# Side-chain swaps in a nanobody directed at PhnB

The site considered here poses a problem of shape: how to fit a surface rich in flexible methionines and aromatic rings while accommodating the polar groups around it. It belongs to a PhnB protein from Actinomycetes, a putative DNA-binding 3-demethylubiquinone-9 3-methyltransferase domain protein. The binder is a 122-residue nanobody. All structures and binding effects described here are inferred by computation, and none is measured.

Target sequence: MRARRRVPPGAAGRHRPAPPPEEARMSVRLNPYLHFESTGREALEFYRSVLGGELQIMTFGDMGAEGPVPPPEGVMHGYLETPDGFVLMASDGEPGREAGAPTGISVSLSGDDPGKLGGWFTALAEGGTIDVPFEKQMWGDLFGQVTDRFGVRWLGNAADPQA

Starting nanobody: QVQLQESGGGLVQPGGSLRLSCSASGSGSIILAIGWYRQALGKQRELVANISFNYFKIYIDSVKGRFTISRDNAKNMVYLQMNSLKPEDTAVYFCNAFAMSAVRPSDLYYYWGQGTQVTVSS

Co-folded model of the target and the binder:
């Protein structure tokens, strides 16, 4: 069987390039897979606007859905890869079926660049709720916590270069 | 790579039932959706049913209420239960998988089985 990138017959197929050399891709990875009820595209576009990068979206319509359930424009699978090497994946769930996670999860952004991390934190907070402002804490680092407008929790932590 | 093998096709009278099976095997890919397409003589291949990795099911309108897709992850099997079959359901039925490369997750592929004939006639 030969693999193709595009949706099956009824839509134009495209050729896939050969995989890169094994050593160029050899690694293990960890990334969030975010589940939205219906806002997956909007969320991924927002995260791209904040973190940068390349976004690929396959919709239920690309898989042949005609609606209304699932809606053809809904995200069956979305993939964002940022210039810093972060990966976020996401999909939309069936309306009214998928509840949020049973326990709280936060996505943590951390490092030694307070300007970059502060910028990301501020942008993620747009339309959301700042739970802990991004400020110096008793342990010396800058730290903040935000729930974005899509309900995803983020932590920011930056090492203080003057410590 | 993913390899797909269909079985369960055959000749059945109108109103009858068939159960199609698709076994999936291979490595290096994560199946994000798997399902069934059909192609009647002289027609384009069309979706029948799909199921996503988190069990979201898609059916075309003409089969809703008559066909049921299901998945057994332990056996790497996908089933299409086809009830109340009609002559217009006559087609070659293909298993299809939409998969992400486990090595390079930005790479997305479709895989196809060889097809199994379903014929509904008196």
């Amino acid at each position: 069987m030969r693999a193709r990138r595009r949706v099956p017959p009824g839509a134009a197929g495209r050729h896939r390039p050969a995989p890169p050399p094994e050593e160029a891709r050899m690694s293990v990875r960890l990334n969030p897979y975010l589940h939205f009820e219906s806002t997956g595209r909007e969320a991924l576009e927002f995260y791209r606007s904040v973190l940068g990068g390349e976004l690929q979206i396959m919709t239920f319509g690309d898989m042949g859905a005609e609606g209304p359930v699932p809606p053809p424009e809904g995200v069956m699978h979305g993939y964002l890869e940022t210039p810093d090497g972060f990966v976020l994946m996401a999909s939309d769930g069936e309306p009214g079926r998928e509840a949020g996670a049973p326990t709280g999860i936060s996505v943590s952004l951390s490092g030694d660049d307070p300007g970059k991390l502060g910028g990301w934190f501020t942008a993620l907070a747009e339309g959301g709720t700042i739970d802990v402002p991004f400020e110096k804490q008793m342990w010396g680092d800058l730290f903040g916590q935000v729930t974005d407008r899509f309900g995803v929790r983020w932590l920011g932590n930056a090492a203080d270069p003057q410590a | 790579q993913v390899q797909l093998q269909e079985s369960g096709g055959g000749l059945v009278q109108p109103g009858g039932s068939l159960r199609l099976s698709c076994s999936a095997s291979g490595s290096g890919s994560i199946i994000l959706a798997i399902g069934w397409y059909r192609q009647a003589l002289g027609k384009q291949r069309e979706l029948v049913a799909n199921i996503s990795f988190n069990y979201f099911k898609i059916y075309i309108d003409s089969v809703k209420g008559r066909f049921t897709i299901s998945r057994d992850n332990a056996k790497n099997m996908v089933y299409l239960q086809m009830n109340s079959l009609k002559p217009e359901d006559t087609a070659v039925y293909f298993c299809n998988a939409f998969a992400m490369s486990a090595v390079r997750p930005s790479d997305l592929y479709y895989y196809w089985g060889q097809g199994t004939q379903v014929t509904v006639s008196s």

Residues are numbered sequentially along each chain, without an antibody numbering scheme. The target presents Y33, H35, M58, M76, H77, Y79 and M89 on strands, F60 and M63 in helical structure, and R29 and P70 in loops. The nanobody meets them with all three CDR loops and part of its framework. Each trial modifies the working design, the best so far, and is compared with it.

## Trial 1. Position 58

Per the calculations, I to V at position 58 appears neutral for binding. The CDR2 isoleucine rests against target F60, A65 and P70. In an altered pose, valine keeps A65 and P70 and trades F60 for target M63 and G64. Binder N50 and S52 also reach M63, while binder F98 loses it. These exchanges may roughly cancel, and I58 stays.

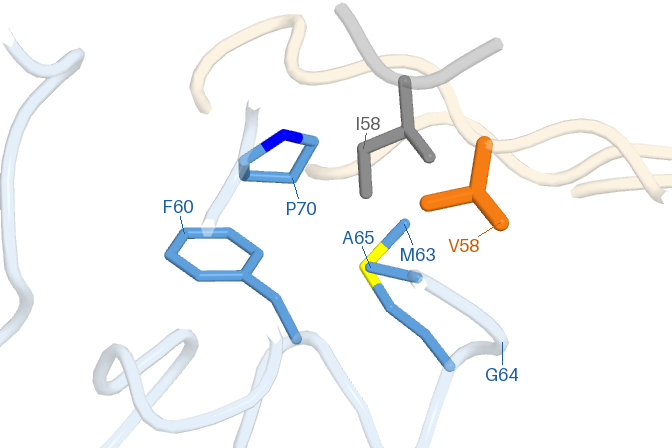
I to V at position 58 beside target F60, M63, G64, A65 and P70, with the old side chain gray, the new one orange and target residues blue. Throughout, dashed lines are the polar contacts of just the one model drawn; some don't hold up in repeat predictions, and the text doesn't count them.

## Trial 2. Positions 55 and 56

Introducing Y to G at position 55 and F to L at position 56 raises predicted affinity. Neither residue at CDR2 position 55 makes lasting contact with the target. At 56, leucine retains target F60 and P70 but gives up G93 and E94 as the binder repositions. Glycine may relax the loop, or leucine may suit the nonpolar patch better, but their contributions cannot be separated. Both enter the working design.

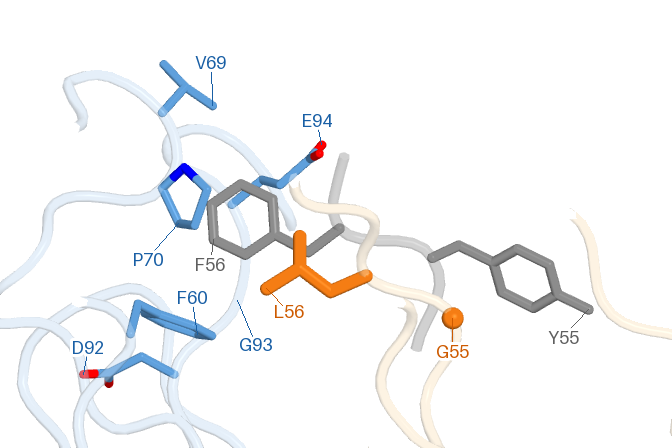
Y to G at position 55 and F to L at position 56, with target F60, V69, P70, D92, G93 and E94.

## Trial 3. Position 98

If F to M at position 98 is engineered into CDR3, the target is predicted to find the binder a looser partner. Both side chains touch target M58 and M76, but the pose changes. Binder A33 leaves M76 and framework Y37 loses its hydrogen bond to the target M63 backbone, although binder N50 and I58 gain contact with M63. A flexible, unbranched chain may brace this region less well. F98 is kept.

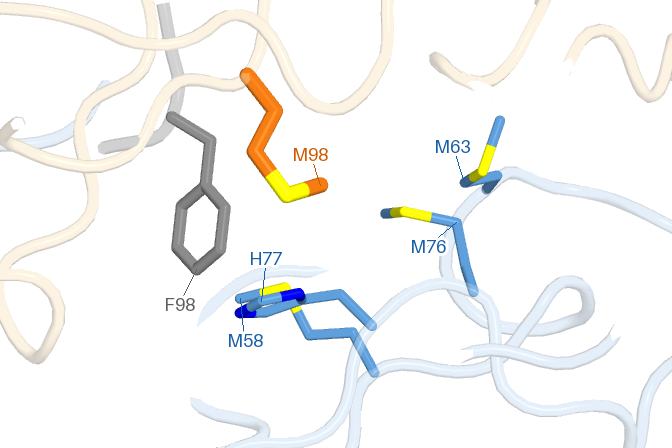
F to M at position 98, with target M58, M63, M76 and H77.

## Trial 4. Position 105

In the modelling, P to F at position 105 appears to compromise binding. The CDR3 proline lies against target R29 and Y79, and phenylalanine adds M89. The binder also moves, bringing its R45 to target G10 and its Y109 and Y111 to target R14. The added contacts do not explain the decline, though the large ring may be hard to seat without disturbing the loop. P105 remains.

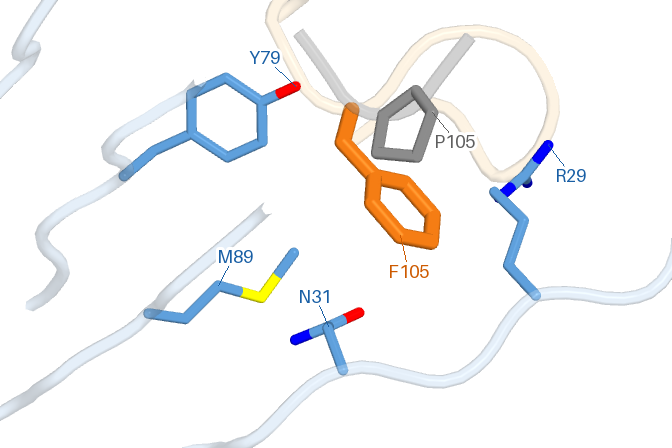
P to F at position 105, with target R29, N31, Y79 and M89.

## Trial 5. Position 28

Introducing G to M at position 28 lowers predicted affinity. The CDR1 glycine has no persistent partner, whereas methionine reaches target M26. Meanwhile, the hydrogen bond to the target M63 backbone passes from binder Y37 to N50. Losing glycine's conformational freedom may cost more than the new contact returns. The swap is discarded.

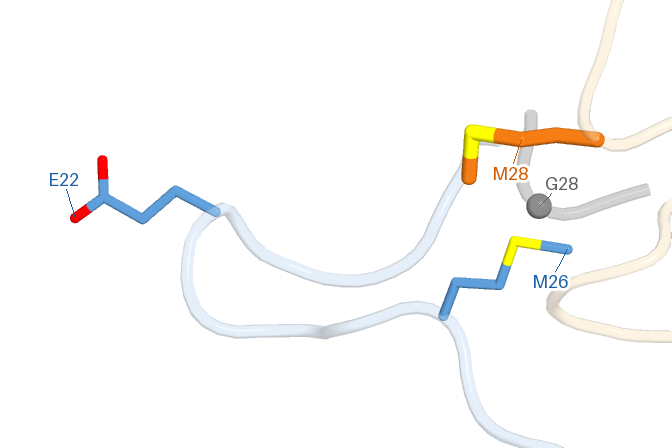
G to M at position 28, with target E22 and M26.

## Trial 6. Position 103

With V to R at position 103, the target is expected to find the binder an essentially unchanged partner. The CDR3 backbone keeps its hydrogen bond to target R29, while arginine adds contact with target M26 and a hydrogen bond to the R25 backbone. Ordering a long, charged side chain may offset those gains. V103 stays.

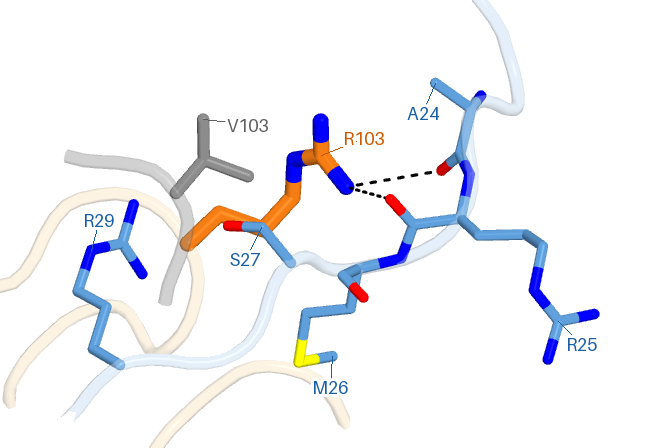
V to R at position 103, with target A24, R25, M26, S27 and R29.

## Trial 7. Position 52

Per the calculations, S to T at position 52 appears to boost binding. The CDR2 serine makes no consistent target contact. Threonine grazes target M76, and binder N50 gains contact with target M63. The added methyl group may fill a small gap or steady the loop through β-branching, while the hydroxyl is preserved. T52 joins the working design.

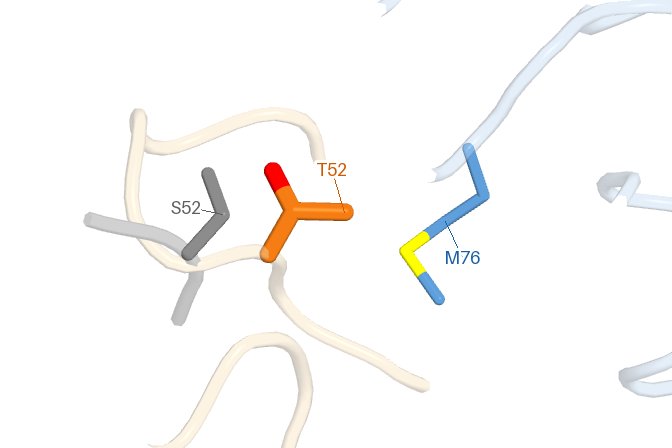
S to T at position 52, with target M76.

## Trial 8. Position 98

Introducing F to L at position 98 leaves predicted affinity about level. Leucine retains target M58 and M76, although the binder resettles and its A33 loses M76. An aromatic ring thus seems dispensable. Branched leucine may supply a defined nonpolar shape that methionine lacks, though the two are tested in slightly different backgrounds. F98 is retained.

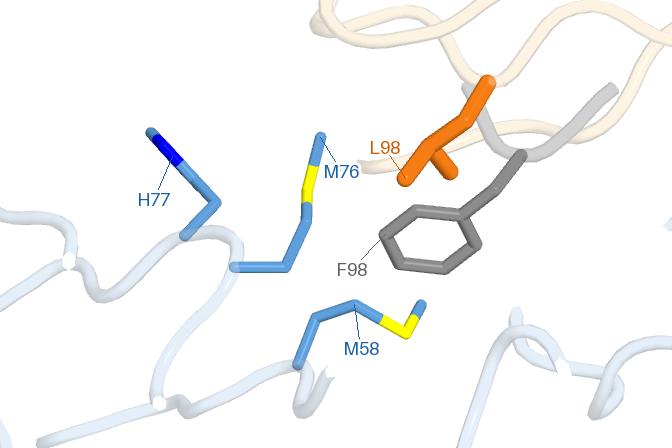
F to L at position 98, with target M58, M76 and H77.

## Trial 9. Position 109

If Y to F at position 109 is built into CDR3, the predicted grip on the target is little changed. Tyrosine lies against target R16 and hydrogen-bonds to it. Phenylalanine, lacking the hydroxyl, only brushes target A3 and R5 in an adjusted pose. The bond to this N-terminal stretch therefore seems to contribute little. Y109 stays.

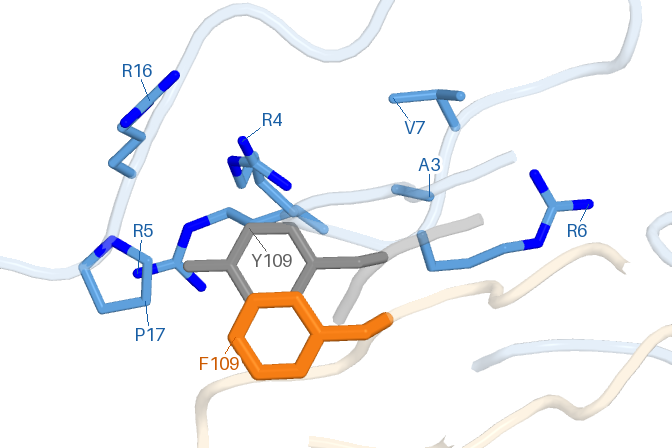
Y to F at position 109, with target A3 through V7, R16 and P17.

## Trial 10. Position 110

In the modelling, Y to A at position 110 appears to strengthen binding. The CDR3 tyrosine contacts target M58, whereas alanine has no regular partner. As the complex rearranges, binder L108 takes up M58 and binder F98 reaches target M63, while binder S106 loses its backbone hydrogen bond to target Q56. Removing the ring plausibly lets neighbouring hydrophobic residues settle onto the methionines. A110 is carried forward.

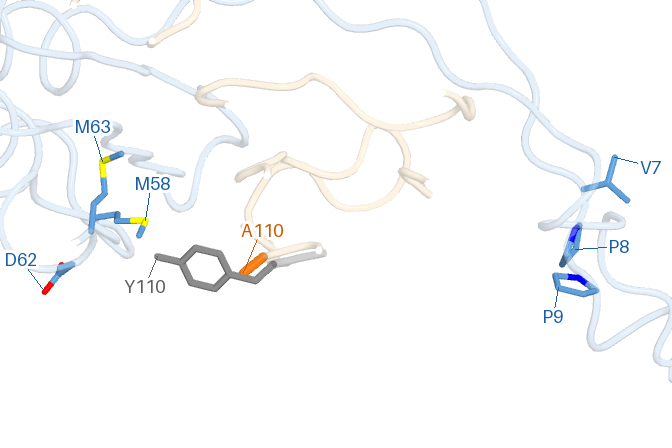
Y to A at position 110, with target V7, P8, P9, M58, D62 and M63.

## Trial 11. Position 32

Introducing L to D at position 32 reduces predicted affinity. The CDR1 leucine sits against target H77. Aspartate hydrogen-bonds to that histidine instead, and binder M100 and L108 also come into contact with it. Stripping water from a carboxylate in these largely nonpolar surroundings probably costs more than the bond repays. L32 is kept.

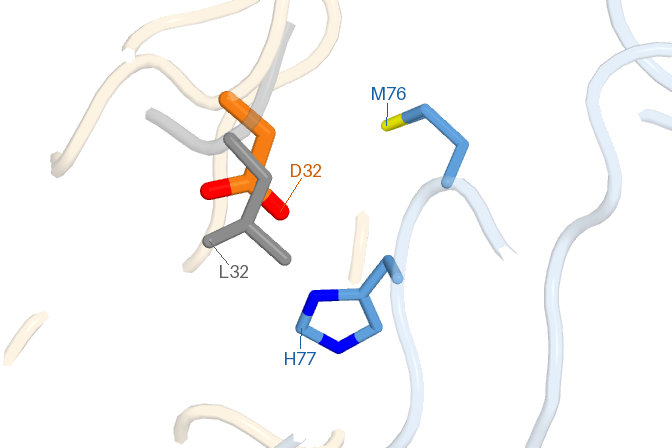
L to D at position 32, with target M76 and H77.

## Trial 12. Position 103

With V to I at position 103, the binder is expected to hold the target about as tightly as before. The backbone hydrogen bond to target R29 gives way to glancing contacts with R25 and R29, and binder L108 reaches target V7. Since arginine is also tolerated, this position seems to discriminate little among side chains. V103 remains.

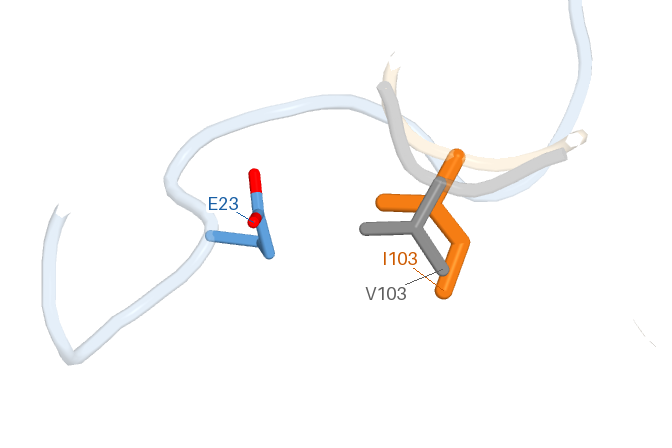
V to I at position 103, with target E23 and the old binder laid onto the new pose.

## Trial 13. Position 105

Per the calculations, P to I at position 105 appears neutral for binding. Proline in the working design touches target R29, Y79 and M89, and isoleucine keeps these and adds V87. The patch seems to accept an aliphatic chain more readily than a phenyl ring, without rewarding the extra surface. P105 stays.

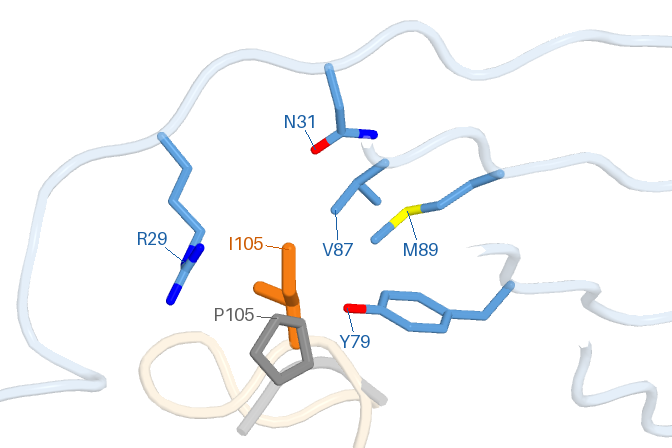
P to I at position 105, with target R29, N31, Y79, V87 and M89.

## Trial 14. Positions 54 and 105

Introducing N to Y at position 54 and P to L at position 105 roughly maintains predicted affinity. In CDR2, asparagine only skims target H35 and S91, whereas tyrosine lies against both and hydrogen-bonds to the target D92 backbone. Leucine preserves proline's contacts with target R29, Y79 and M89. This trial alone cannot distinguish two neutral swaps from opposing effects. Neither is adopted.

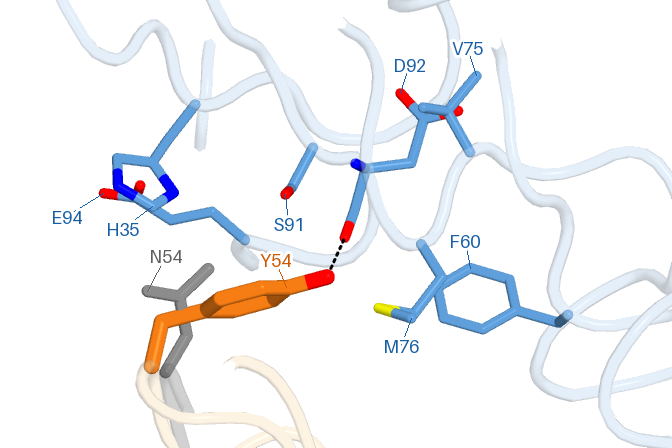
N to Y at position 54, with target H35, F60, V75, M76, S91, D92 and E94.

## Trial 15. Position 54

If N to Y at position 54 is engineered alone, the target is predicted to find the binder much the same partner. Tyrosine again turns slight contact with target H35 and S91 into fuller packing and bonds to the D92 backbone. Why this brings no benefit is unclear, but it suggests that leucine at 105 is also near neutral. N54 is retained.

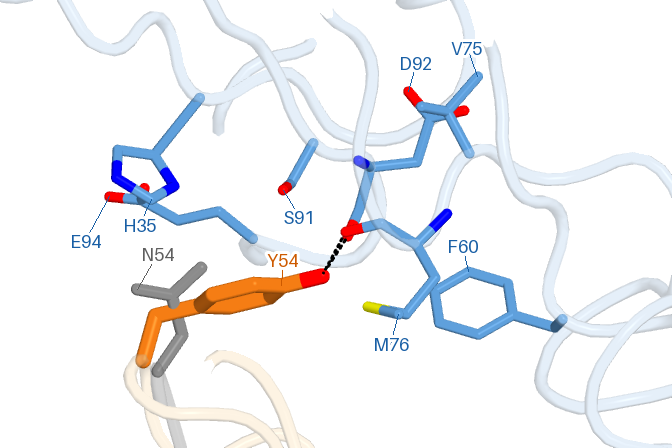
N to Y at position 54, with target H35, F60, V75, M76, S91, D92 and E94.

## Trial 16. Position 106

In the modelling, S to I at position 106 appears to leave binding largely unaffected. The CDR3 serine touches target Y79, and isoleucine extends to target E54 and Q56 as well. These polar neighbours probably offer little reward for added hydrocarbon. S106 stays.

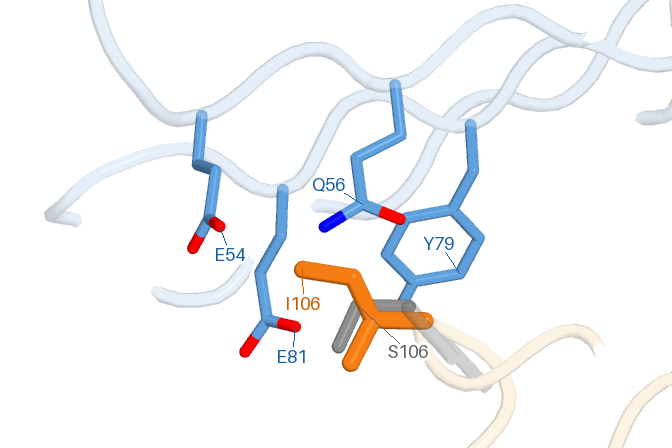
S to I at position 106, with target E54, Q56, Y79 and E81.

## The resulting design and the target's preferences

The best design emerges from trial 10 and carries S to T at position 52, Y to G at 55, F to L at 56 and Y to A at 110. Its predicted binding is far better than that of the starting nanobody, and its interface is modelled with confidence.

Final nanobody: QVQLQESGGGLVQPGGSLRLSCSASGSGSIILAIGWYRQALGKQRELVANITFNGLKIYIDSVKGRFTISRDNAKNMVYLQMNSLKPEDTAVYFCNAFAMSAVRPSDLYAYWGQGTQVTVSS

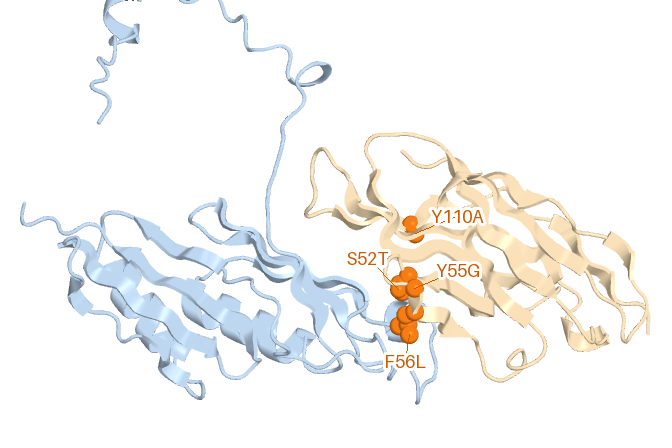
The whole final complex, with the target pale blue, the binder pale orange and side chains that differ from the start as orange spheres.

The predictions favor compact nonpolar packing around target M58, M63 and M76. Binder F98 touches all three, with leucine an acceptable substitute, and is supported by L108 on M58 and A33 on M76. Threonine is preferred to serine at binder position 52, and alanine to tyrosine at 110. Binder L56 and I58 cover target F60 and P70, with L56 favored as tested alongside G55. Binder L32 supplies a hydrophobic partner for target H77, and proline or an aliphatic residue at 105 suits target R29, Y79 and M89.

The final model also places binder F53 against target Y33 and H35, M100 against target M89, and Y37 in a hydrogen bond with the target M63 backbone, although none of these binder residues is varied. Binder D61 remains near the like charge of target E66, an untested liability.

The swaps to avoid, by these predictions, are aspartate at binder position 32, methionine at 28 or 98, and phenylalanine at 105. Larger side chains at 54, 103 and 106 bring no clear predicted gain, so additional contact alone is a poor guide at this site.